Interviewer: The target is a mannose-6-phosphate isomerase type II C-terminal domain-containing protein, with this sequence: MLIPDAWRKTPKHRSPWGYYQILTDMPDHRIRRIVVYPGQSLSYQRHFHRSEHWYVIQGYAAVIKNGIGYALSQGKAIDLPVECWHRISNQGKENLVFIEIQTGDNFSDNDIERAEDDYGRV

The starting design is a 91-residue minibinder: REELLAEVELASPDGRRRIRIRLRASSRPGSNVLRVGLDIELFDKDKGYRSLPVPNFKFVVDDNSESREVALSFMKNAMRKAADRLAKRLQ

Co-folded model of the target and the binder:
């Protein structure tokens, strides 16, 4: 099996929870491939200038959307409107992989507000 | 119908303070919403027993066992983290 050159050359943006790769970055949308290591989670956060759509490629996720949990596995998706509080956690023993489609007019890493939820610090 | 899924008890070294954490889940018939919560009970030999108010957490699940297990796994991890944090306070 050949490994695609674009896949090998796409930069990984690493964090202790995993990493992401930017697949598309256009004025009206941005697409990322996000990998979350077993037992890890992203912060509870919201954005003021973008909405997001998450589609699970592999693994098992608990998504917290405005305080409500959603259990997602391969092939499932969730819409995250602008200003909604959201967080994703890997509940499996393998990597969680999902595609994030951002739409809006500002995809800056500065367009973020973070918070703790009742179970986030646990 | 409500189910007790797990229980942990923590004690201070001298045994005068104890914390009991219970993981519970419930759902209404026909509902795709699983209510999952932690009951945290504190006992102090001098001050007696009391419960901490912890709101139930709602999980939307599919009609399969994998979806339910995702919700329970999330809450079991939350329970473990709560127990670890509270154990430090008993030291």
């Amino acid at each position: 099996m050949l490994i695609p050159d674009a896949w090998r050359k796409t930069p990984k943006h690493r964090s202790p929870w995993g990493y992401y790769q930017i697949l598309t970055d256009m004025p009206d949308h941005r697409i990322r491939r996000i990998v979350v290591y077993p037992g890890q989670s992203l912060s509870y956060q919201r954005h003021f200038h973008r909405s997001e759509h998450w589609y699970v490629i592999q693994g098992y996720a608990a998504v917290i959307k405005n305080g409500i949990g959603y259990a997602l596995s391969q092939g499932k998706a969730i819409d995250l409107p602008v200003e909604c509080w959201h967080r994703i956690s890997n509940q499996g023993k393998e990597n969680l992989v999902f595609i994030e489609i951002q739409t809006g007019d500002n995809f800056s890493d500065n367009d973020i507000e973070r918070a703790e939820d009742d179970y986030g610090r646990v | 119908r409500e189910e007790l899924l797990a229980e942990v008890e923590l004690a201070s070294p001298d045994g005068r303070r104890r914390i009991r954490i219970r993981l519970r889940a419930s759902s209404r018939p026909g509902s795709n919403v699983l209510r999952v919560g932690l009951d945290i009970e504190l006992f102090d030999k001098d001050k007696g027993y009391r419960s901490l108010p912890v709101p139930n957490f709602k999980f939307v699940v599919d009609d399969n066992s994998e979806s339910r297990e995702v919700a329970l796994s999330f809450m079991k991890n939350a329970m473990r983290k709560a127990a670890d944090r509270l154990a430090k306070r008993l030291q």

Where do they meet?

Designer: Binder strand 5 pairs with the target's strand at G69 and A71, with binder F57 and F59 packing alongside. Binder helix 1 lays V70 and F74 against a patch around target A62 and Q91, and reaches V122 at its far end. Every structure and outcome here is a model prediction, so experiments might show something different.

Interviewer: What does V70P/K81R do to the binder?

Designer: It ranks far lower, with no reliable pose. In the template, our best design so far, V70 packs against target Y60, A62, A71 and Q91, while K81 sits near the like-charged target R87. Proline plausibly disrupts the helix, though both substitutions change together.

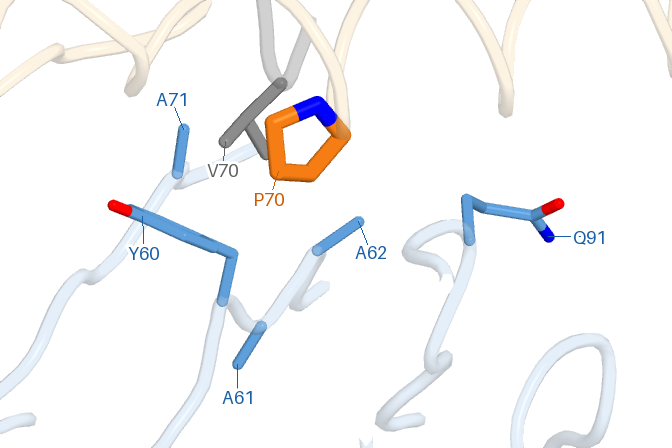
V70P beside target Y60, A62, A71 and Q91, with the old side chain gray, the new one orange and target residues blue. Throughout, dashed lines are the polar contacts of just the one model drawn; the text goes by what most predictions agree on, which may be fewer bonds.

Interviewer: And F57I/M75A?

Designer: The ranking holds about level, so the template stays. F57 touches target I64, G67, I68, G69 and Y119; isoleucine keeps only Y119, while binder F59 picks up I64. M75 only grazes the target, so alanine gives up little. The full reach of the ring at 57 seems dispensable.

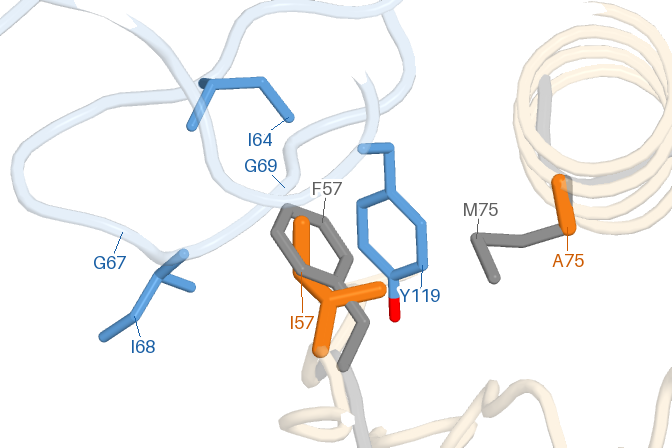
F57I/M75A with target I64, G67, I68, G69 and Y119.

Interviewer: How about L52K/F74Y?

Designer: That mutant is predicted to stabilize the complex and becomes the template. Position 52 makes no lasting target contact either way. Y74 loses its packing on target Y119 but keeps A62, I64, S89 and Q91, and gains a hydrogen bond to D117. A hydroxyl finding a polar partner beside the patch is the likely benefit, although it isn't isolated from L52K.

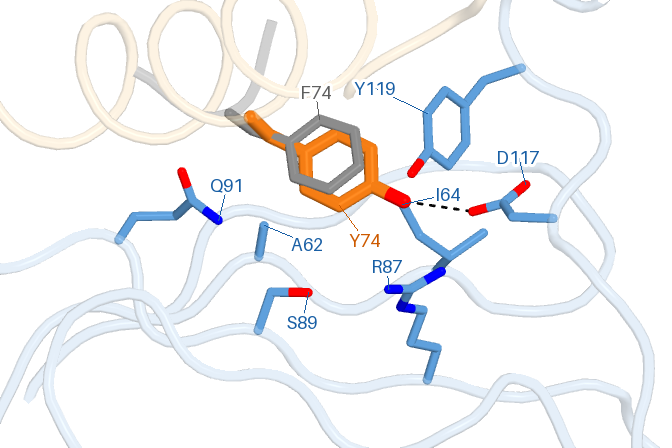
F74Y among target A62, I64, S89, Q91, D117 and Y119.

Interviewer: What happens with V60H/E66K?

Designer: It ranks much the same and isn't kept. Like valine, H60 makes backbone hydrogen bonds to target G69 and A71 and packs on Y70. K66 rests against target Y60 as glutamate does, suggesting that this contact doesn't depend on charge.

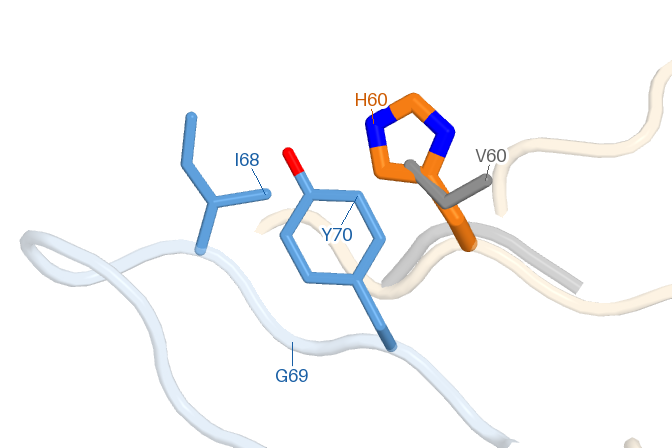
V60H next to target I68, G69 and Y70.

Interviewer: And K52R/K81R?

Designer: No real change in rank, and the template stands. Position 52 stays clear of the target, and R81 no longer sits close to target R87, with no evident reward. Since K81R is tolerated here, proline looks the likelier cause of the V70P/K81R result.

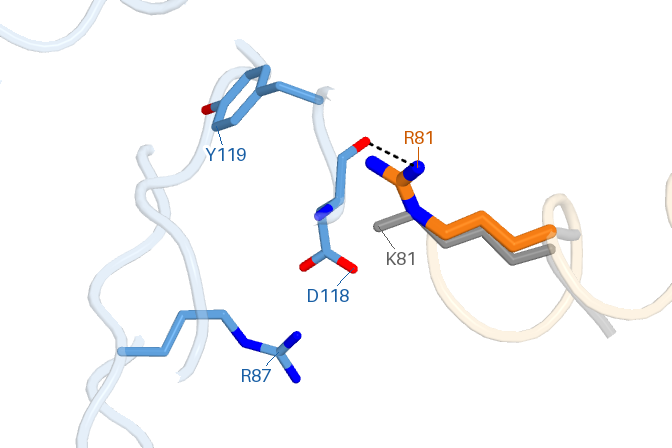
K81R near target R87, D118 and Y119.

Interviewer: What about K52R/S67F?

Designer: It is expected to be a much weaker binder, and has no dependable pose. K52R is tolerated in the previous mutant, which points to S67F. The serine just brushes target A71, and there may be no room for a phenyl ring.

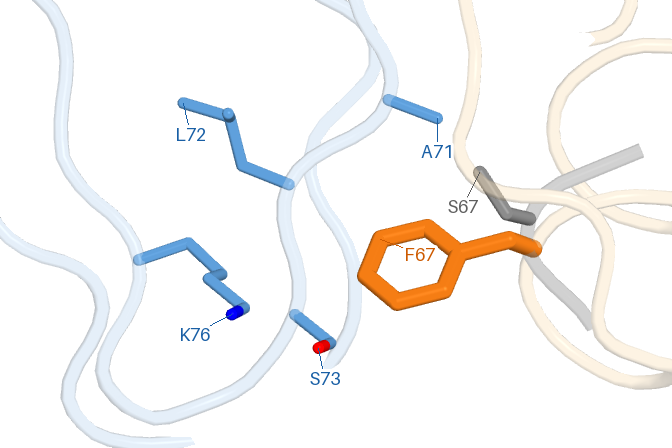
S67F beside target A71, L72, S73 and K76.

Interviewer: How does F59D/A78Y fare?

Designer: It ranks far lower, without a trustworthy pose. F59 lies against target A62, I64, G69, Y70 and A71, a largely nonpolar surface where burying aspartate should be costly. Tyrosine might also crowd target Y119, which A78 touches. Either could be responsible.

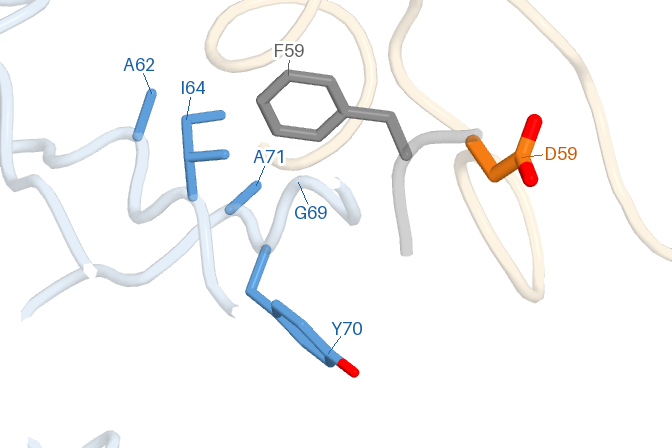
F59D laid onto the template's pose, with target A62, I64, G69, Y70 and A71.

Interviewer: And F59T/R89Y?

Designer: This is predicted to destabilize the complex severely, leaving the pose uncertain. Binder R89 has no regular target contact, so suspicion falls on threonine, which is too short to cover the surface under F59.

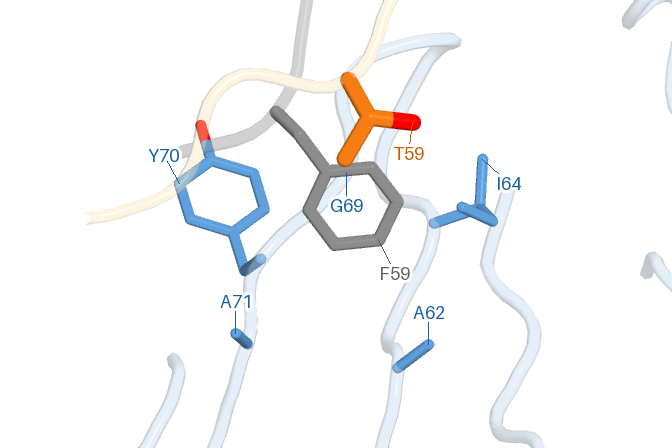
F59T placed on the template's pose, with target A62, I64, G69, Y70 and A71.

Interviewer: What does F59N/V70L give?

Designer: A far lower rank and no clear pose. Asparagine puts a polar amide where the ring packs, and leucine changes the shape against target Y60, A62, A71 and Q91. Both positions touch A62 and A71 in the template, so I can't separate their effects.

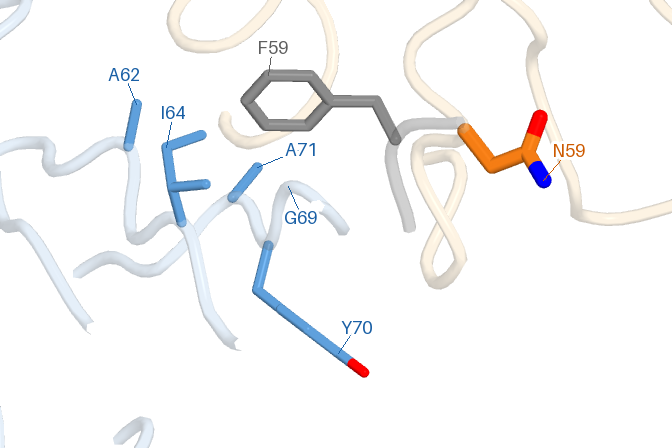
F59N overlaid on the template's pose, with target A62, I64, G69, Y70 and A71.

Interviewer: And F59Y/R85L?

Designer: Expect much weaker binding; the model finds no convincing pose. Tyrosine keeps the ring, but its hydroxyl may lack space or a partner there. R85 only skims target R121, though its replacement could also matter.

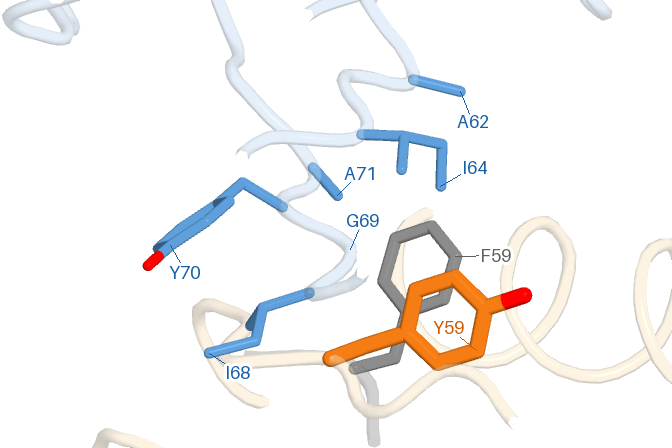
F59Y with target A62, I64, I68, G69, Y70 and A71.

Interviewer: What about V8K/S67T?

Designer: It ranks higher, and both substitutions join the template. Position 8 is off the interface. Where serine barely reaches target A71, threonine packs on both A71 and Y60. An added methyl may fill a gap too small for phenylalanine, though V8K could contribute through the binder's fold.

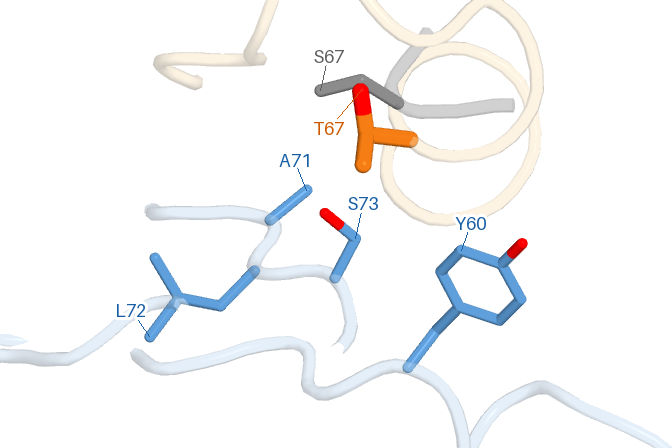
S67T beside target Y60, A71, L72 and S73.

Interviewer: How does F59N/V61L do?

Designer: It ranks far below the template, with its pose unresolved. V61 has only a glancing contact with target A71, while F59 covers I64, G69, Y70 and A71. Asparagine at 59 now gives this result with different partners, making loss of the ring the likelier cause.

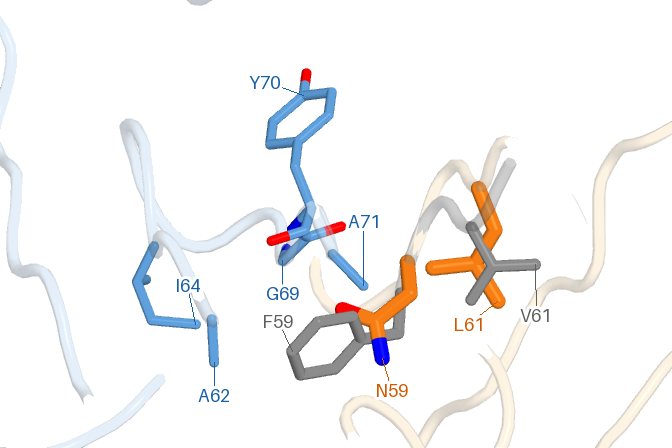
F59N/V61L with target A62, I64, G69, Y70 and A71.

Interviewer: And F57P/V60I?

Designer: The pair is predicted to destabilize the complex greatly. P57 keeps only target Y119. I60 retains the backbone bond to target G69, loses the one to A71, and packs on I68 instead of Y70. Proline lacks a backbone NH and suits strands poorly, so it may distort the pairing, but V60I could share the blame.

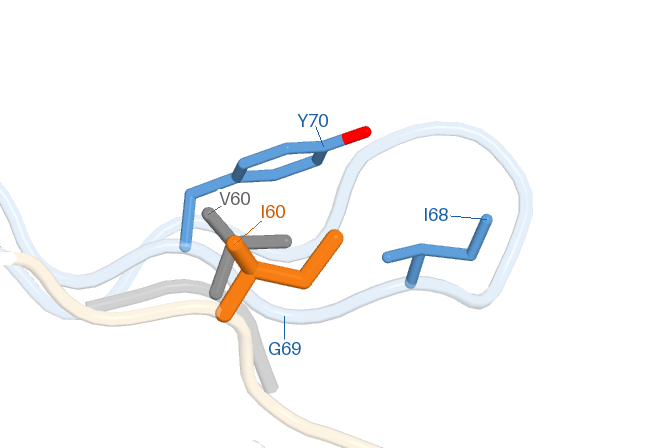
V60I next to target I68, G69 and Y70.

Interviewer: What comes of F59I/A71F?

Designer: It is expected to be a far weaker binder, with no settled pose. Isoleucine is nonpolar but cannot reproduce the flat face of F59. Binder A71 lightly touches the target's own A71, and a ring there could clash, so the cause is ambiguous.

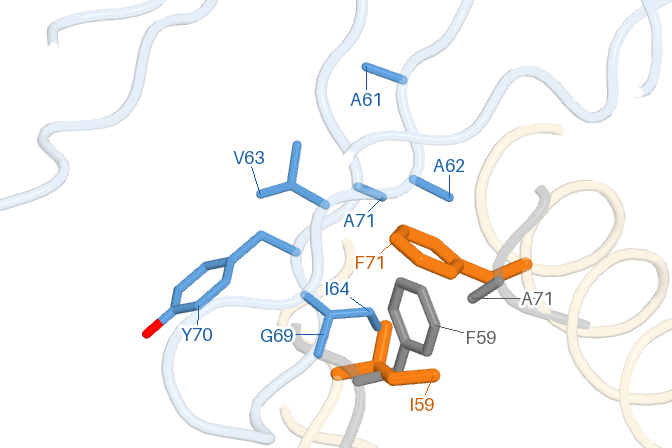
F59I/A71F with target A62, I64, G69, Y70 and A71.

Interviewer: And A78V/A82I?

Designer: This mutant is expected to be a stronger binder and becomes the template. The partners are unchanged: target Y119 for position 78 and V122 for 82. Larger nonpolar side chains presumably fill those contacts better, though neither can take sole credit.

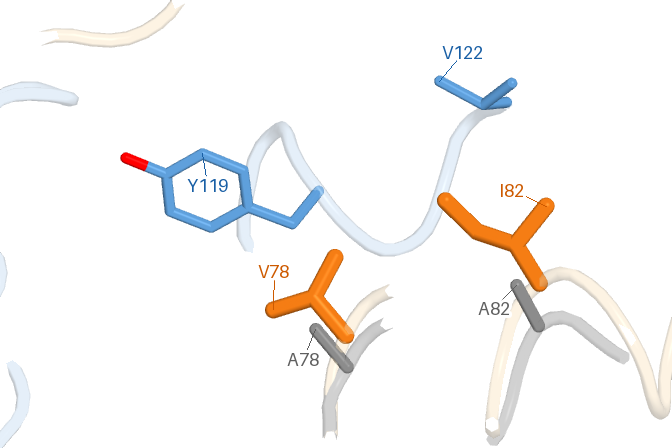
A78V/A82I against target Y119 and V122.

Interviewer: What about I19A/F57P?

Designer: It ranks lower and is set aside. P57 trades target G67, I68 and G69 for I64 and D118, keeping Y119. New hydrogen bonds form to target G120 and D118, but binder V60 loses its backbone bond to target A71, so the strand seems to shift. I19A, away from the interface, might loosen the fold.

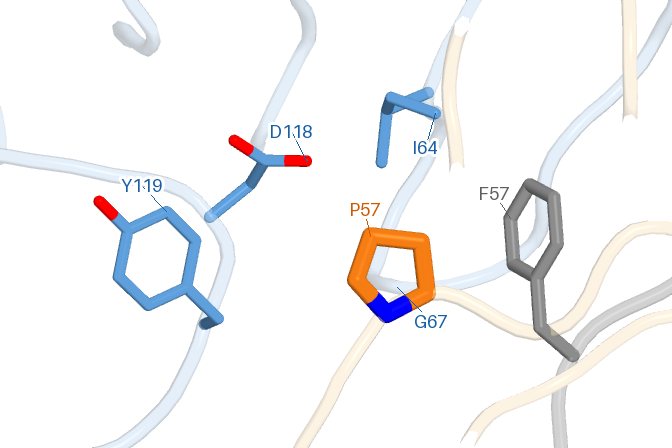
F57P with target I64, G67, D118 and Y119, the old binder laid onto the new pose.

Interviewer: And V36F/S73G?

Designer: The rank hardly moves, so we keep the template. Position 36 is outside the interface. Glycine gives up binder S73's hydrogen bond to target Q91, while binder Y74 gains one to D118. The serine's bond may be dispensable or compensated.

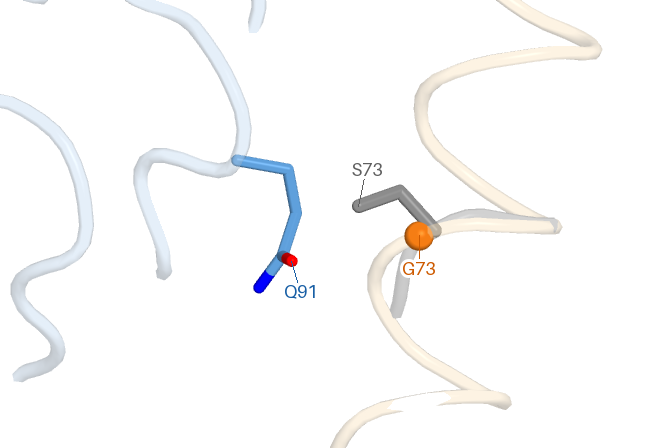
S73G beside target Q91.

Interviewer: How does S51K/F57P turn out?

Designer: It ranks far lower. Position 51 doesn't engage the target, and P57 holds only Y119. Binder F59 also loses target A71, and binder V70 loses Q91. Isoleucine at 57 keeps just Y119 without an evident penalty, so I suspect proline's effect on the backbone.

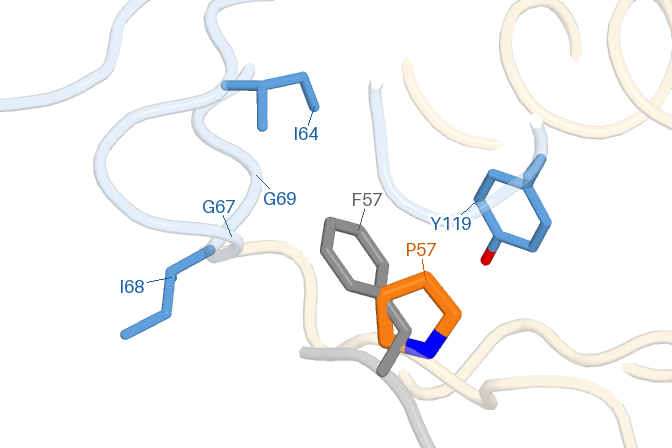
F57P with target I64, G67, I68, G69 and Y119.

Interviewer: And F57P/N77S?

Designer: It is predicted to destabilize the complex sharply. P57 again keeps only target Y119, and S77 cannot maintain asparagine's hydrogen bond to target Q91. Binder V70's packing on Q91 and Y74's backbone bond to it go too. Proline probably contributes, with N77S perhaps adding to the damage.

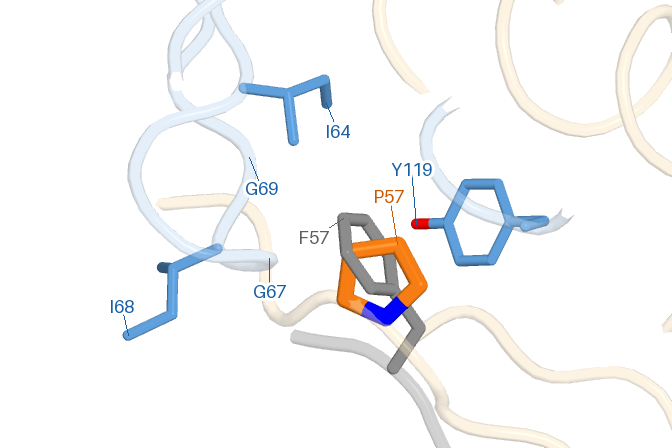
F57P near target I64, G67, I68, G69 and Y119.

Interviewer: Which design comes out best overall?

Designer: The one carrying V8K/L52K/S67T/F74Y/A78V/A82I, which ranks far higher than the start and has a confidently predicted interface: REELLAEKELASPDGRRRIRIRLRASSRPGSNVLRVGLDIELFDKDKGYRSKPVPNFKFVVDDNSETREVALSYMKNVMRKIADRLAKRLQ

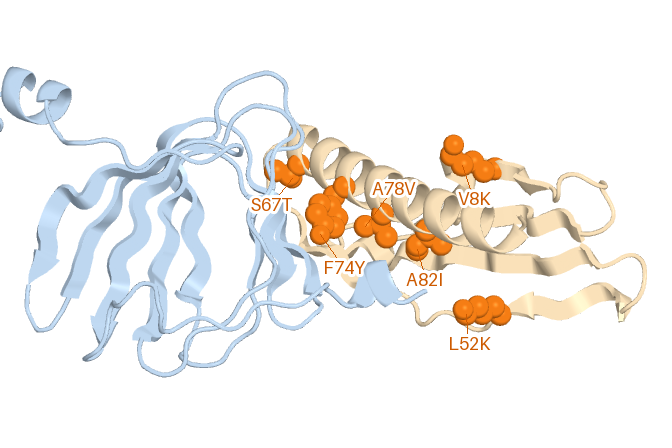
The whole final complex, with the target pale blue, the binder pale orange and side chains that differ from the start as orange spheres.

Interviewer: So what does this target want from a binder?

Designer: The predictions favor a strand whose residues 58 and 60 pair through the backbone with target G69 and A71, with phenylalanine at 59 over target I64 through A71. Every mutant replacing F59 ranks far lower, though each carries another substitution. Position 57 accepts phenylalanine or isoleucine, and 60 valine or histidine.

Along the binder's helix, they favor a compact threonine at 67, valine at 70, and tyrosine at 74, packing on target A62 and I64 while hydrogen bonding to D117. Valine at 78 and isoleucine at 82 suit target Y119 and V122. Around the edge, binder N77 hydrogen bonds to target Q91, and binder D63 forms a salt bridge with target K76.

They argue against proline at 57 or 70, a bulky ring at 67, and giving up F59. The favored changes at the interface are modest: a hydroxyl or a little nonpolar bulk added to a contact that already exists.